# Designing a minibinder for a Bacillaceae thioredoxin family protein

Target sequence: MENWSADQIEQFMNEGKTGVLYFFTPLCGTCQMAAKMVEIVTQLYPELEFGKADLNYMPEIAKHFAVKSVPGLFLFHNGIVEEKIFAFHSVPYLSEKIKQILL

Starting binder sequence: SLSEAELQALVDEFFDVVENQSDRFDALAAKMHDLVMGPDSEFLMTREEFRQLLAMFRDLVNAGGDFARIRRGFTRAMRLIHSKAEEERQ

This is the structural model for those sequences.
Amino acid sequence: MENWSADQIEQFMNEGKTGVLYFFTPLCGTCQMAAKMVEIVTQLYPELEFGKADLNYMPEIAKHFAVKSVPGLFLFHNGIVEEKIFAFHSVPYLSEKIKQILL
Amino acid sequence: SLSEAELQALVDEFFDVVENQSDRFDALAAKMHDLVMGPDSEFLMTREEFRQLLAMFRDLVNAGGDFARIRRGFTRAMRLIHSKAEEERQ
Repeated sequence: MENWSADQIEQFMNEGKTGVLYFFTPLCGTCQMAAKMVEIVTQLYPELEFGKADLNYMPEIAKHFAVKSVPGLFLFHNGIVEEKIFAFHSVPYLSEKIKQILL
Repeated sequence: SLSEAELQALVDEFFDVVENQSDRFDALAAKMHDLVMGPDSEFLMTREEFRQLLAMFRDLVNAGGDFARIRRGFTRAMRLIHSKAEEERQ
């Protein structure tokens, strides 16, 4: 999963793209497991764009999206956030959410 | 732990079962859980959730998706799961 900068997130939205953005911080205890779950999910959808963003370097992004906690999974459809997921549950759960909302 | 050759053999068996629409799918899913994650492991997902993950890959094949890409994705997913299960044991 590629690391995205704030500029790359803005460009993704401005170009009206569809994809998934994973928000984390290095001090987040639950983010290690969440990242593993998202990495598995990326293998189901190789045509979909997946990125990750370390909010430690992006306080303005955190404010703009009202990111209340990490880990967070944001589903973008045509450059617009359609869903914000903070409770990951399981790999099948995340996969079904992505399929429902973006495909 | 699985060698790369053993992993590839499981991947071959999975896609053989899927392509032939074999009634062996559930037995293979149980076998793969035991070999990839460990028989009692629920580290990343339960045994049922693992079976559901395998079914999602099967459904991609049955829907006419790009077989070569689905196979590469499946192999990477199994390798990721196995690698993390090995880390958990340490």

All structures and binding outcomes here are computed predictions, not measurements.

## Trial 1

Problem: Is the binder with mutations F57L and R76E predicted to bind better than, worse than or the same as the parent sequence, the best design so far?

Solution: Worse. In helix 3, F57 lies against target Q43 and L44, whereas the smaller leucine only grazes L44. Position 76, in helix 4, still meets target Q43. Binder L53, M56 and L60 also lose contacts, suggesting looser hydrophobic packing, though neither mutation can be blamed alone. The parent sequence stays.

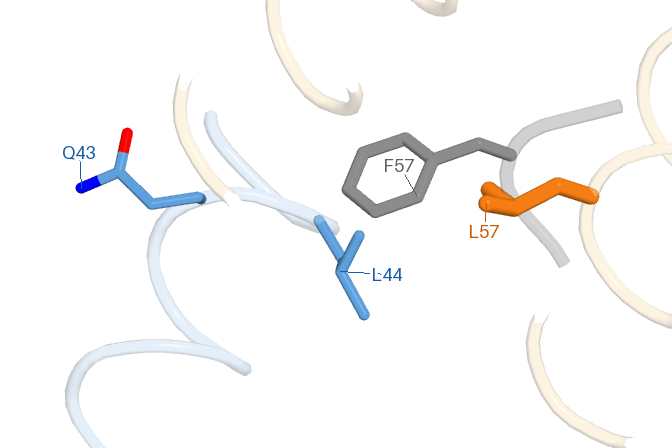
F57L beside target Q43 and L44, with the old side chain gray, the new one orange and target residues blue. These views use one predicted model apiece and draw its polar contacts as dashes; a bond that most other predictions lack is treated as absent in the text.

## Trial 2

Problem: Is the E49F, M56I variant expected to bind the target worse?

Solution: Yes, worse. These helix 3 mutations come with a different pose. Position 49 leaves target S90 and P92 for K36, and position 56 leaves target L44, P92 and S95 for I40 and V91. The new arrangement apparently fits less well, and the pair is dropped.

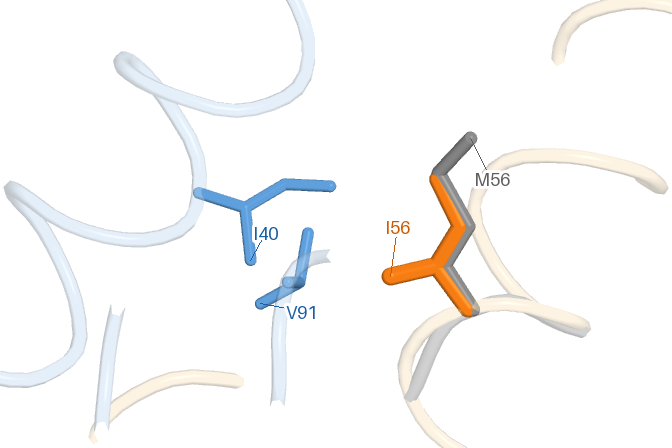
M56I with target I40 and V91, the old binder overlaid on the new pose.

## Trial 3

Problem: What is the predicted binding consequence of R69H?

Solution: Greatly reduced binding. R69, in helix 4, forms a salt bridge with target E47, and with histidine the model cannot place the binder reliably. Histidine is shorter and mostly uncharged, so it probably cannot keep that pairing. Arginine stays.

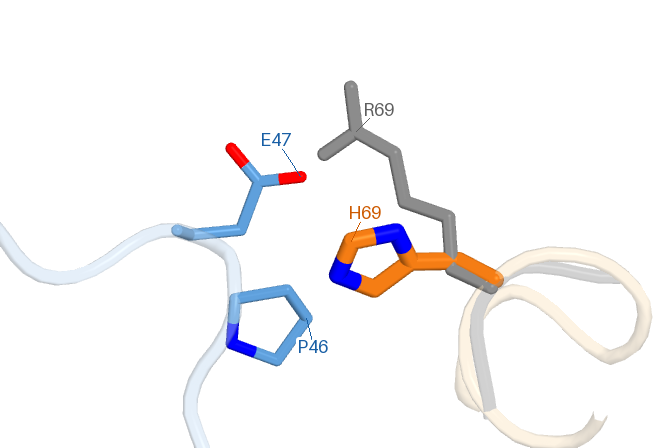
R69H near target P46 and E47, overlaid on the earlier design's pose.

## Trial 4

Problem: Is R69Y a predicted upgrade over the parent sequence for binding?

Solution: No, it's a large downgrade. Tyrosine also removes the charge that pairs with target E47, and no dependable pose emerges. A rigid ring may be a poor fit here as well. The parent sequence is unchanged.

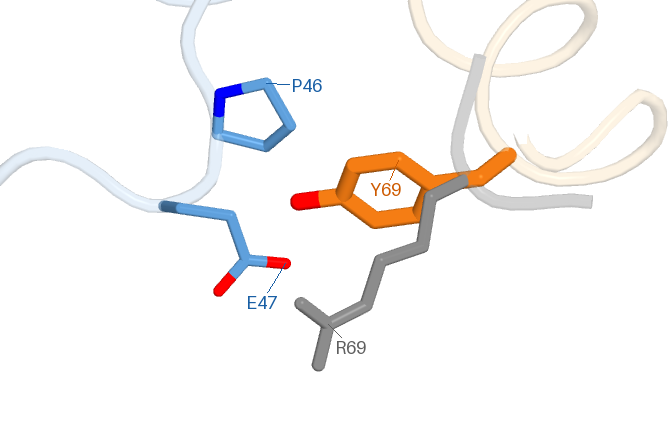
R69Y near target P46 and E47.

## Trial 5

Problem: Is the G73T, S83A variant predicted to be worse at binding than the parent sequence?

Solution: Yes, far worse. In helix 4, G73 just brushes target Q43, and S83 has no consistent partner. The variant's placement is uncertain. Threonine may crowd a gap that glycine leaves open, but its effect is not isolated. Both mutations are discarded.

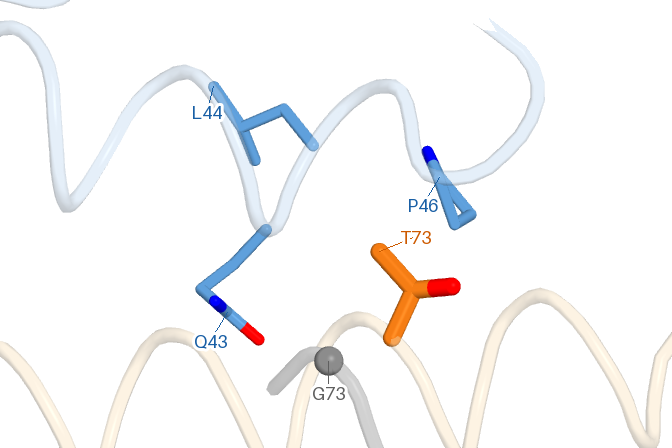
G73T near target Q43, L44 and P46.

## Trial 6

Problem: In the model, does the F57Y, R69E variant bind better, worse or about the same?

Solution: Far worse, with no reliable pose. Tyrosine adds a hydroxyl to the ring that rests on target Q43 and L44, while glutamate puts a negative charge where arginine paired with target E47. Either burying a polar group or charge repulsion could be responsible. Neither mutation is kept.

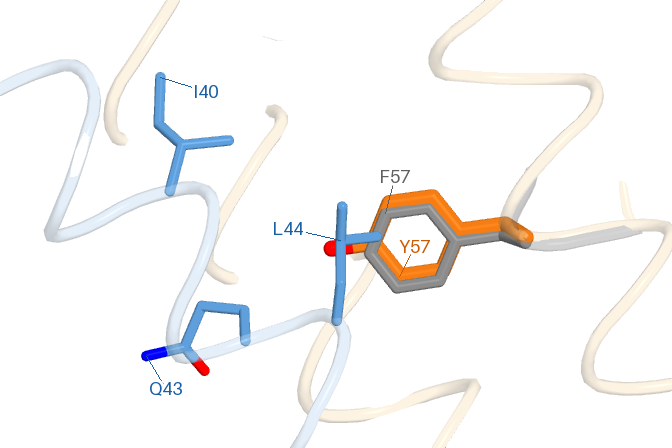
F57Y beside target I40, Q43 and L44.

## Trial 7

Problem: Is the A29T, M56I variant expected to bind the target worse?

Solution: No, better. Position 29, in helix 2, has no lasting target contact either way. I56 keeps target L44 and P92 but gives up S95. Binder L53 trades target I40 for V91, and binder F57 and L60 each lose a contact.

These contacts do not explain the gain, though a compact hydrophobic residue may suit position 56. Since M56I also appears in trial 2, its partner mutation evidently matters. This variant becomes the parent sequence.

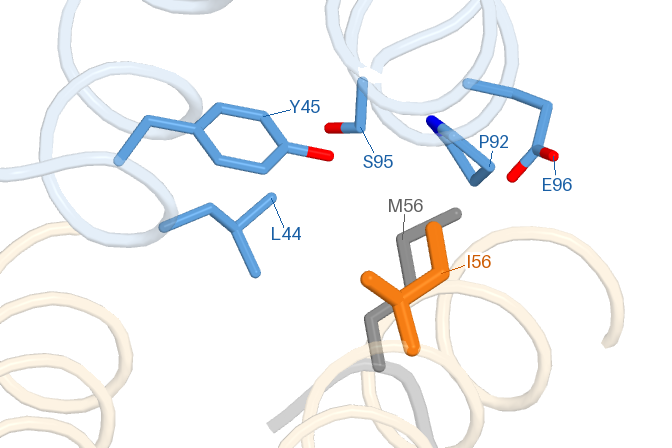
M56I among target L44, Y45, P92, S95 and E96.

## Trial 8

Problem: What is the predicted binding consequence of M45L with R69T?

Solution: Enhanced binding. Loop position 45 stays against target V91, and binder L53 returns from target V91 to I40. In this parent sequence R69 rests on target P46 rather than pairing with E47, and threonine preserves that contact.

With the salt bridge already absent, losing arginine may cost little, and a small side chain may fit where rings did not. The credit cannot be divided, and both mutations are carried forward.

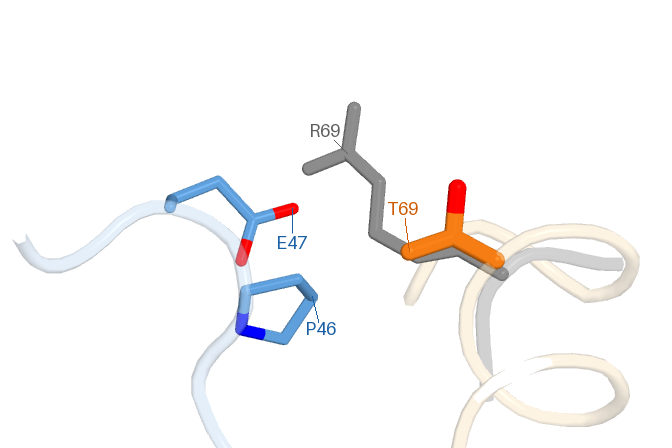
R69T beside target P46 and E47.

## Trial 9

Problem: Is E49V with L60Y a predicted upgrade for binding?

Solution: No, it's a steep downgrade, and the binder's position becomes uncertain. In helix 3, E49 lies against target S90 and P92, and L60 lightly touches target L44. Valine removes reach and charge while tyrosine adds bulk, and either could upset the fit. The parent sequence stands.

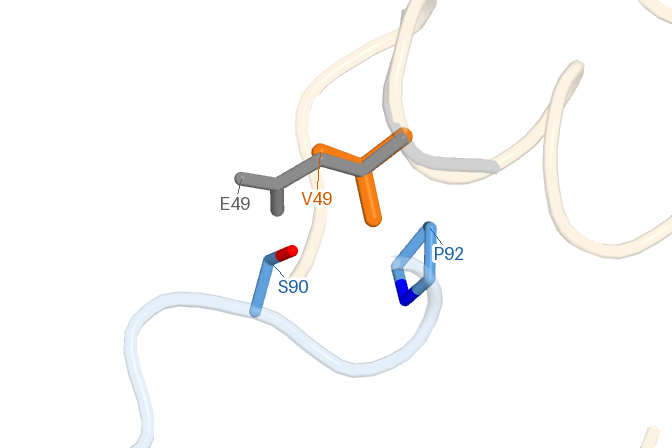
E49V near target S90 and P92, overlaid on the earlier design's pose.

## Trial 10

Problem: Is the Q52L variant predicted to be worse at binding than the parent sequence?

Solution: Yes, much worse. Q52, in helix 3, leans on target P92, and leucine yields no trustworthy pose. Although proline is nonpolar, the site may need a slender side chain whose polar tip can face water. Glutamine is retained.

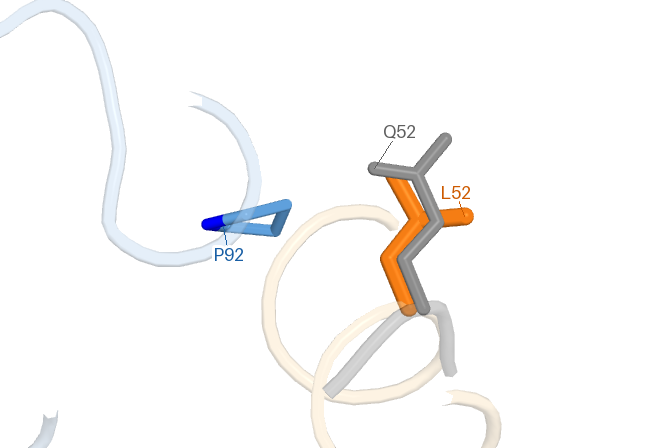
Q52L beside target P92.

## Trial 11

Problem: Is F43W predicted to make binding better, worse or the same?

Solution: Far worse. Loop residue F43 sits against target M33, a favorable pairing of an aromatic ring with methionine. With tryptophan the model finds no convincing placement, perhaps because the larger ring does not fit. Phenylalanine stays.

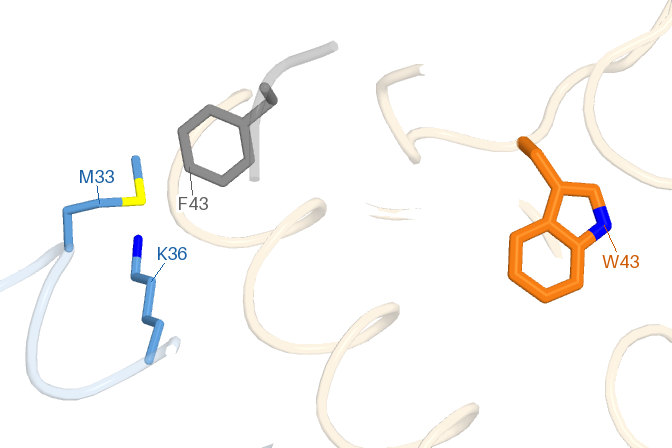
F43W near target M33 and K36, overlaid on the earlier design's pose.

## Trial 12

Problem: Is the K84W variant expected to bind the target worse?

Solution: No, far better. K84, in helix 4, contacts only target K36, a like charge. Tryptophan spreads across target K36, E39 and I40, while binder L80 loses its packing on E39 and I40.

The ring probably helps by covering I40 and the nonpolar stems of the two charged residues, and by removing repulsion. K84W enters the parent sequence.

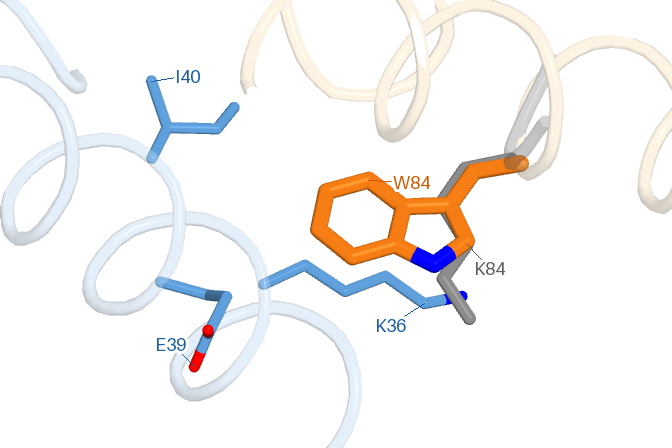
K84W against target K36, E39 and I40.

## Trial 13

Problem: What is the predicted binding consequence of L80H?

Solution: Essentially unaltered binding. L80, in helix 4, now only skims target E39 and Q43, and histidine does likewise while also brushing I40. Binder F43 gains target K36, and binder L44 loses target I40. Position 80 seems to contribute little beside W84, and leucine remains.

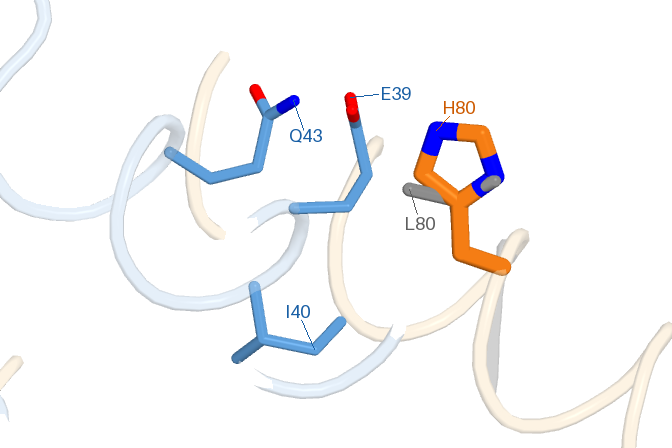
L80H near target E39, I40 and Q43.

## Trial 14

Problem: Is W84F a predicted upgrade over the parent sequence for binding?

Solution: No, it's a sideways move. Phenylalanine keeps target K36 and I40 but not E39. Binder L80 settles against target E39 and Q43, and binder E87 forms a salt bridge with target K36. A smaller ring appears sufficient when its neighbors compensate. Tryptophan is kept.

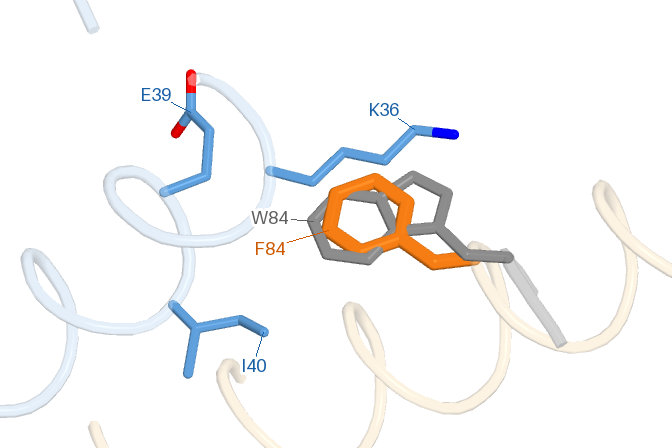
W84F beside target K36, E39 and I40.

## Trial 15

Problem: Is the L45M, Q52E variant predicted to be worse at binding than the parent sequence?

Solution: No, they're comparable. Methionine touches target V91 more lightly, and target I40 gains binder L80 but loses binder L44. E52 holds the contact with target P92. Glutamate shares glutamine's shape and polar tip, which fits the inference from Q52L. The pair is not adopted.

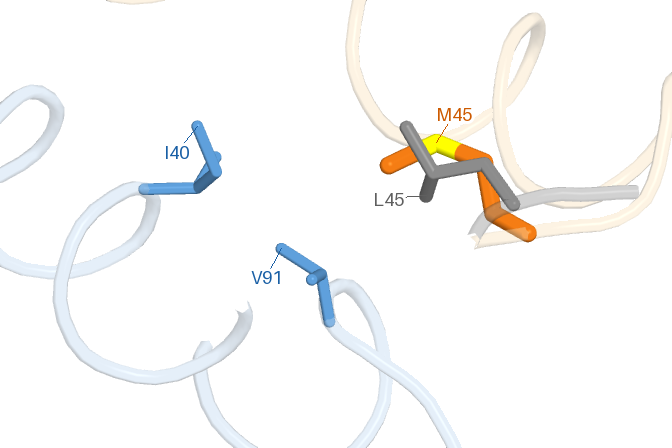
L45M near target I40 and V91.

## Trial 16

Problem: Is the L53Y, L80H variant predicted to bind better, worse or the same?

Solution: About the same. In helix 3, Y53 keeps leucine's contacts with target I40 and L44, adds V91 and hydrogen bonds to the I40 backbone. H80 remains peripheral. Binder L45 gains target I40, but binder I56 loses target P92, so gains and losses may cancel. The parent sequence is unchanged.

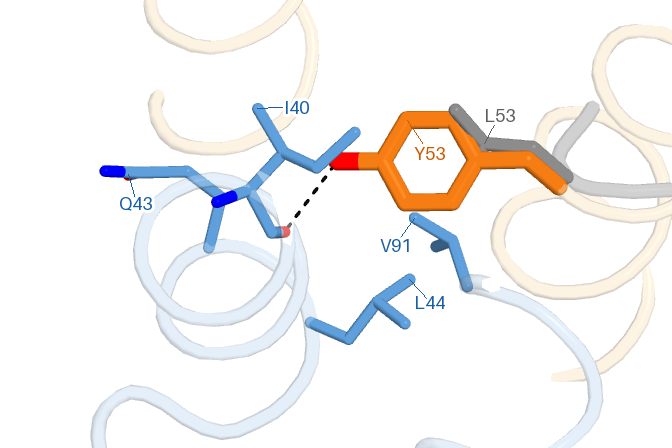
L53Y among target I40, Q43, L44 and V91.

## Trial 17

Problem: Is the I56V, A77R variant expected to bind the target worse?

Solution: Yes, far worse, with no credible pose. Valine shortens the side chain that spans target L44 and P92. Arginine adds bulk and charge where A77, in helix 4, sits against target Q43. A cavity or crowding could each explain the result, and both mutations are dropped.

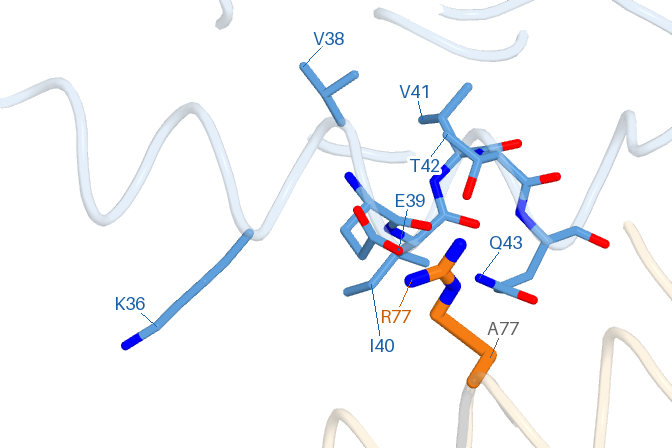
A77R near target E39, I40 and Q43, overlaid on the earlier design's pose.

## What the target wants from a binder

The best design comes from trial 12 and carries A29T, M45L, M56I, R69T and K84W. Its modelled interface is confident, and it is predicted to bind far better than the starting binder.

Final sequence: SLSEAELQALVDEFFDVVENQSDRFDALTAKMHDLVMGPDSEFLLTREEFRQLLAIFRDLVNAGGDFATIRRGFTRAMRLIHSWAEEERQ

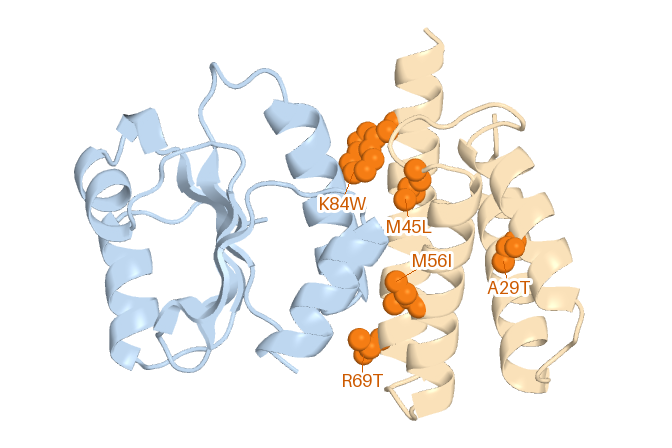
The final complex, with the target pale blue, the binder pale orange and side chains that differ from the start as orange spheres.

The predictions favor hydrophobic cover for target M33, I40, L44, V91 and P92. Binder loop residues F43, L44 and L45 supply part of it, with L53, I56, F57 and L60 in helix 3 and I81 in helix 4 supplying more. The clearest gain is an aromatic ring at binder position 84, over target K36 and I40, where tryptophan and phenylalanine do about equally well.

Around that core, the predictions favor polar side chains: binder E49 by target S90 and P92, glutamine or glutamate at binder position 52, and binder R76 hydrogen bonding to target Q43. Binder T69 suits target P46 in the later designs, and position 80 tolerates histidine.

On the binder, the predictions argue against tryptophan at 43, leucine at 52, lysine at 84 and, at least in the starting design, histidine or tyrosine at 69. They also lean toward keeping E49 and F57 and leaving G73 and A77 small, although those positions change only in paired mutations.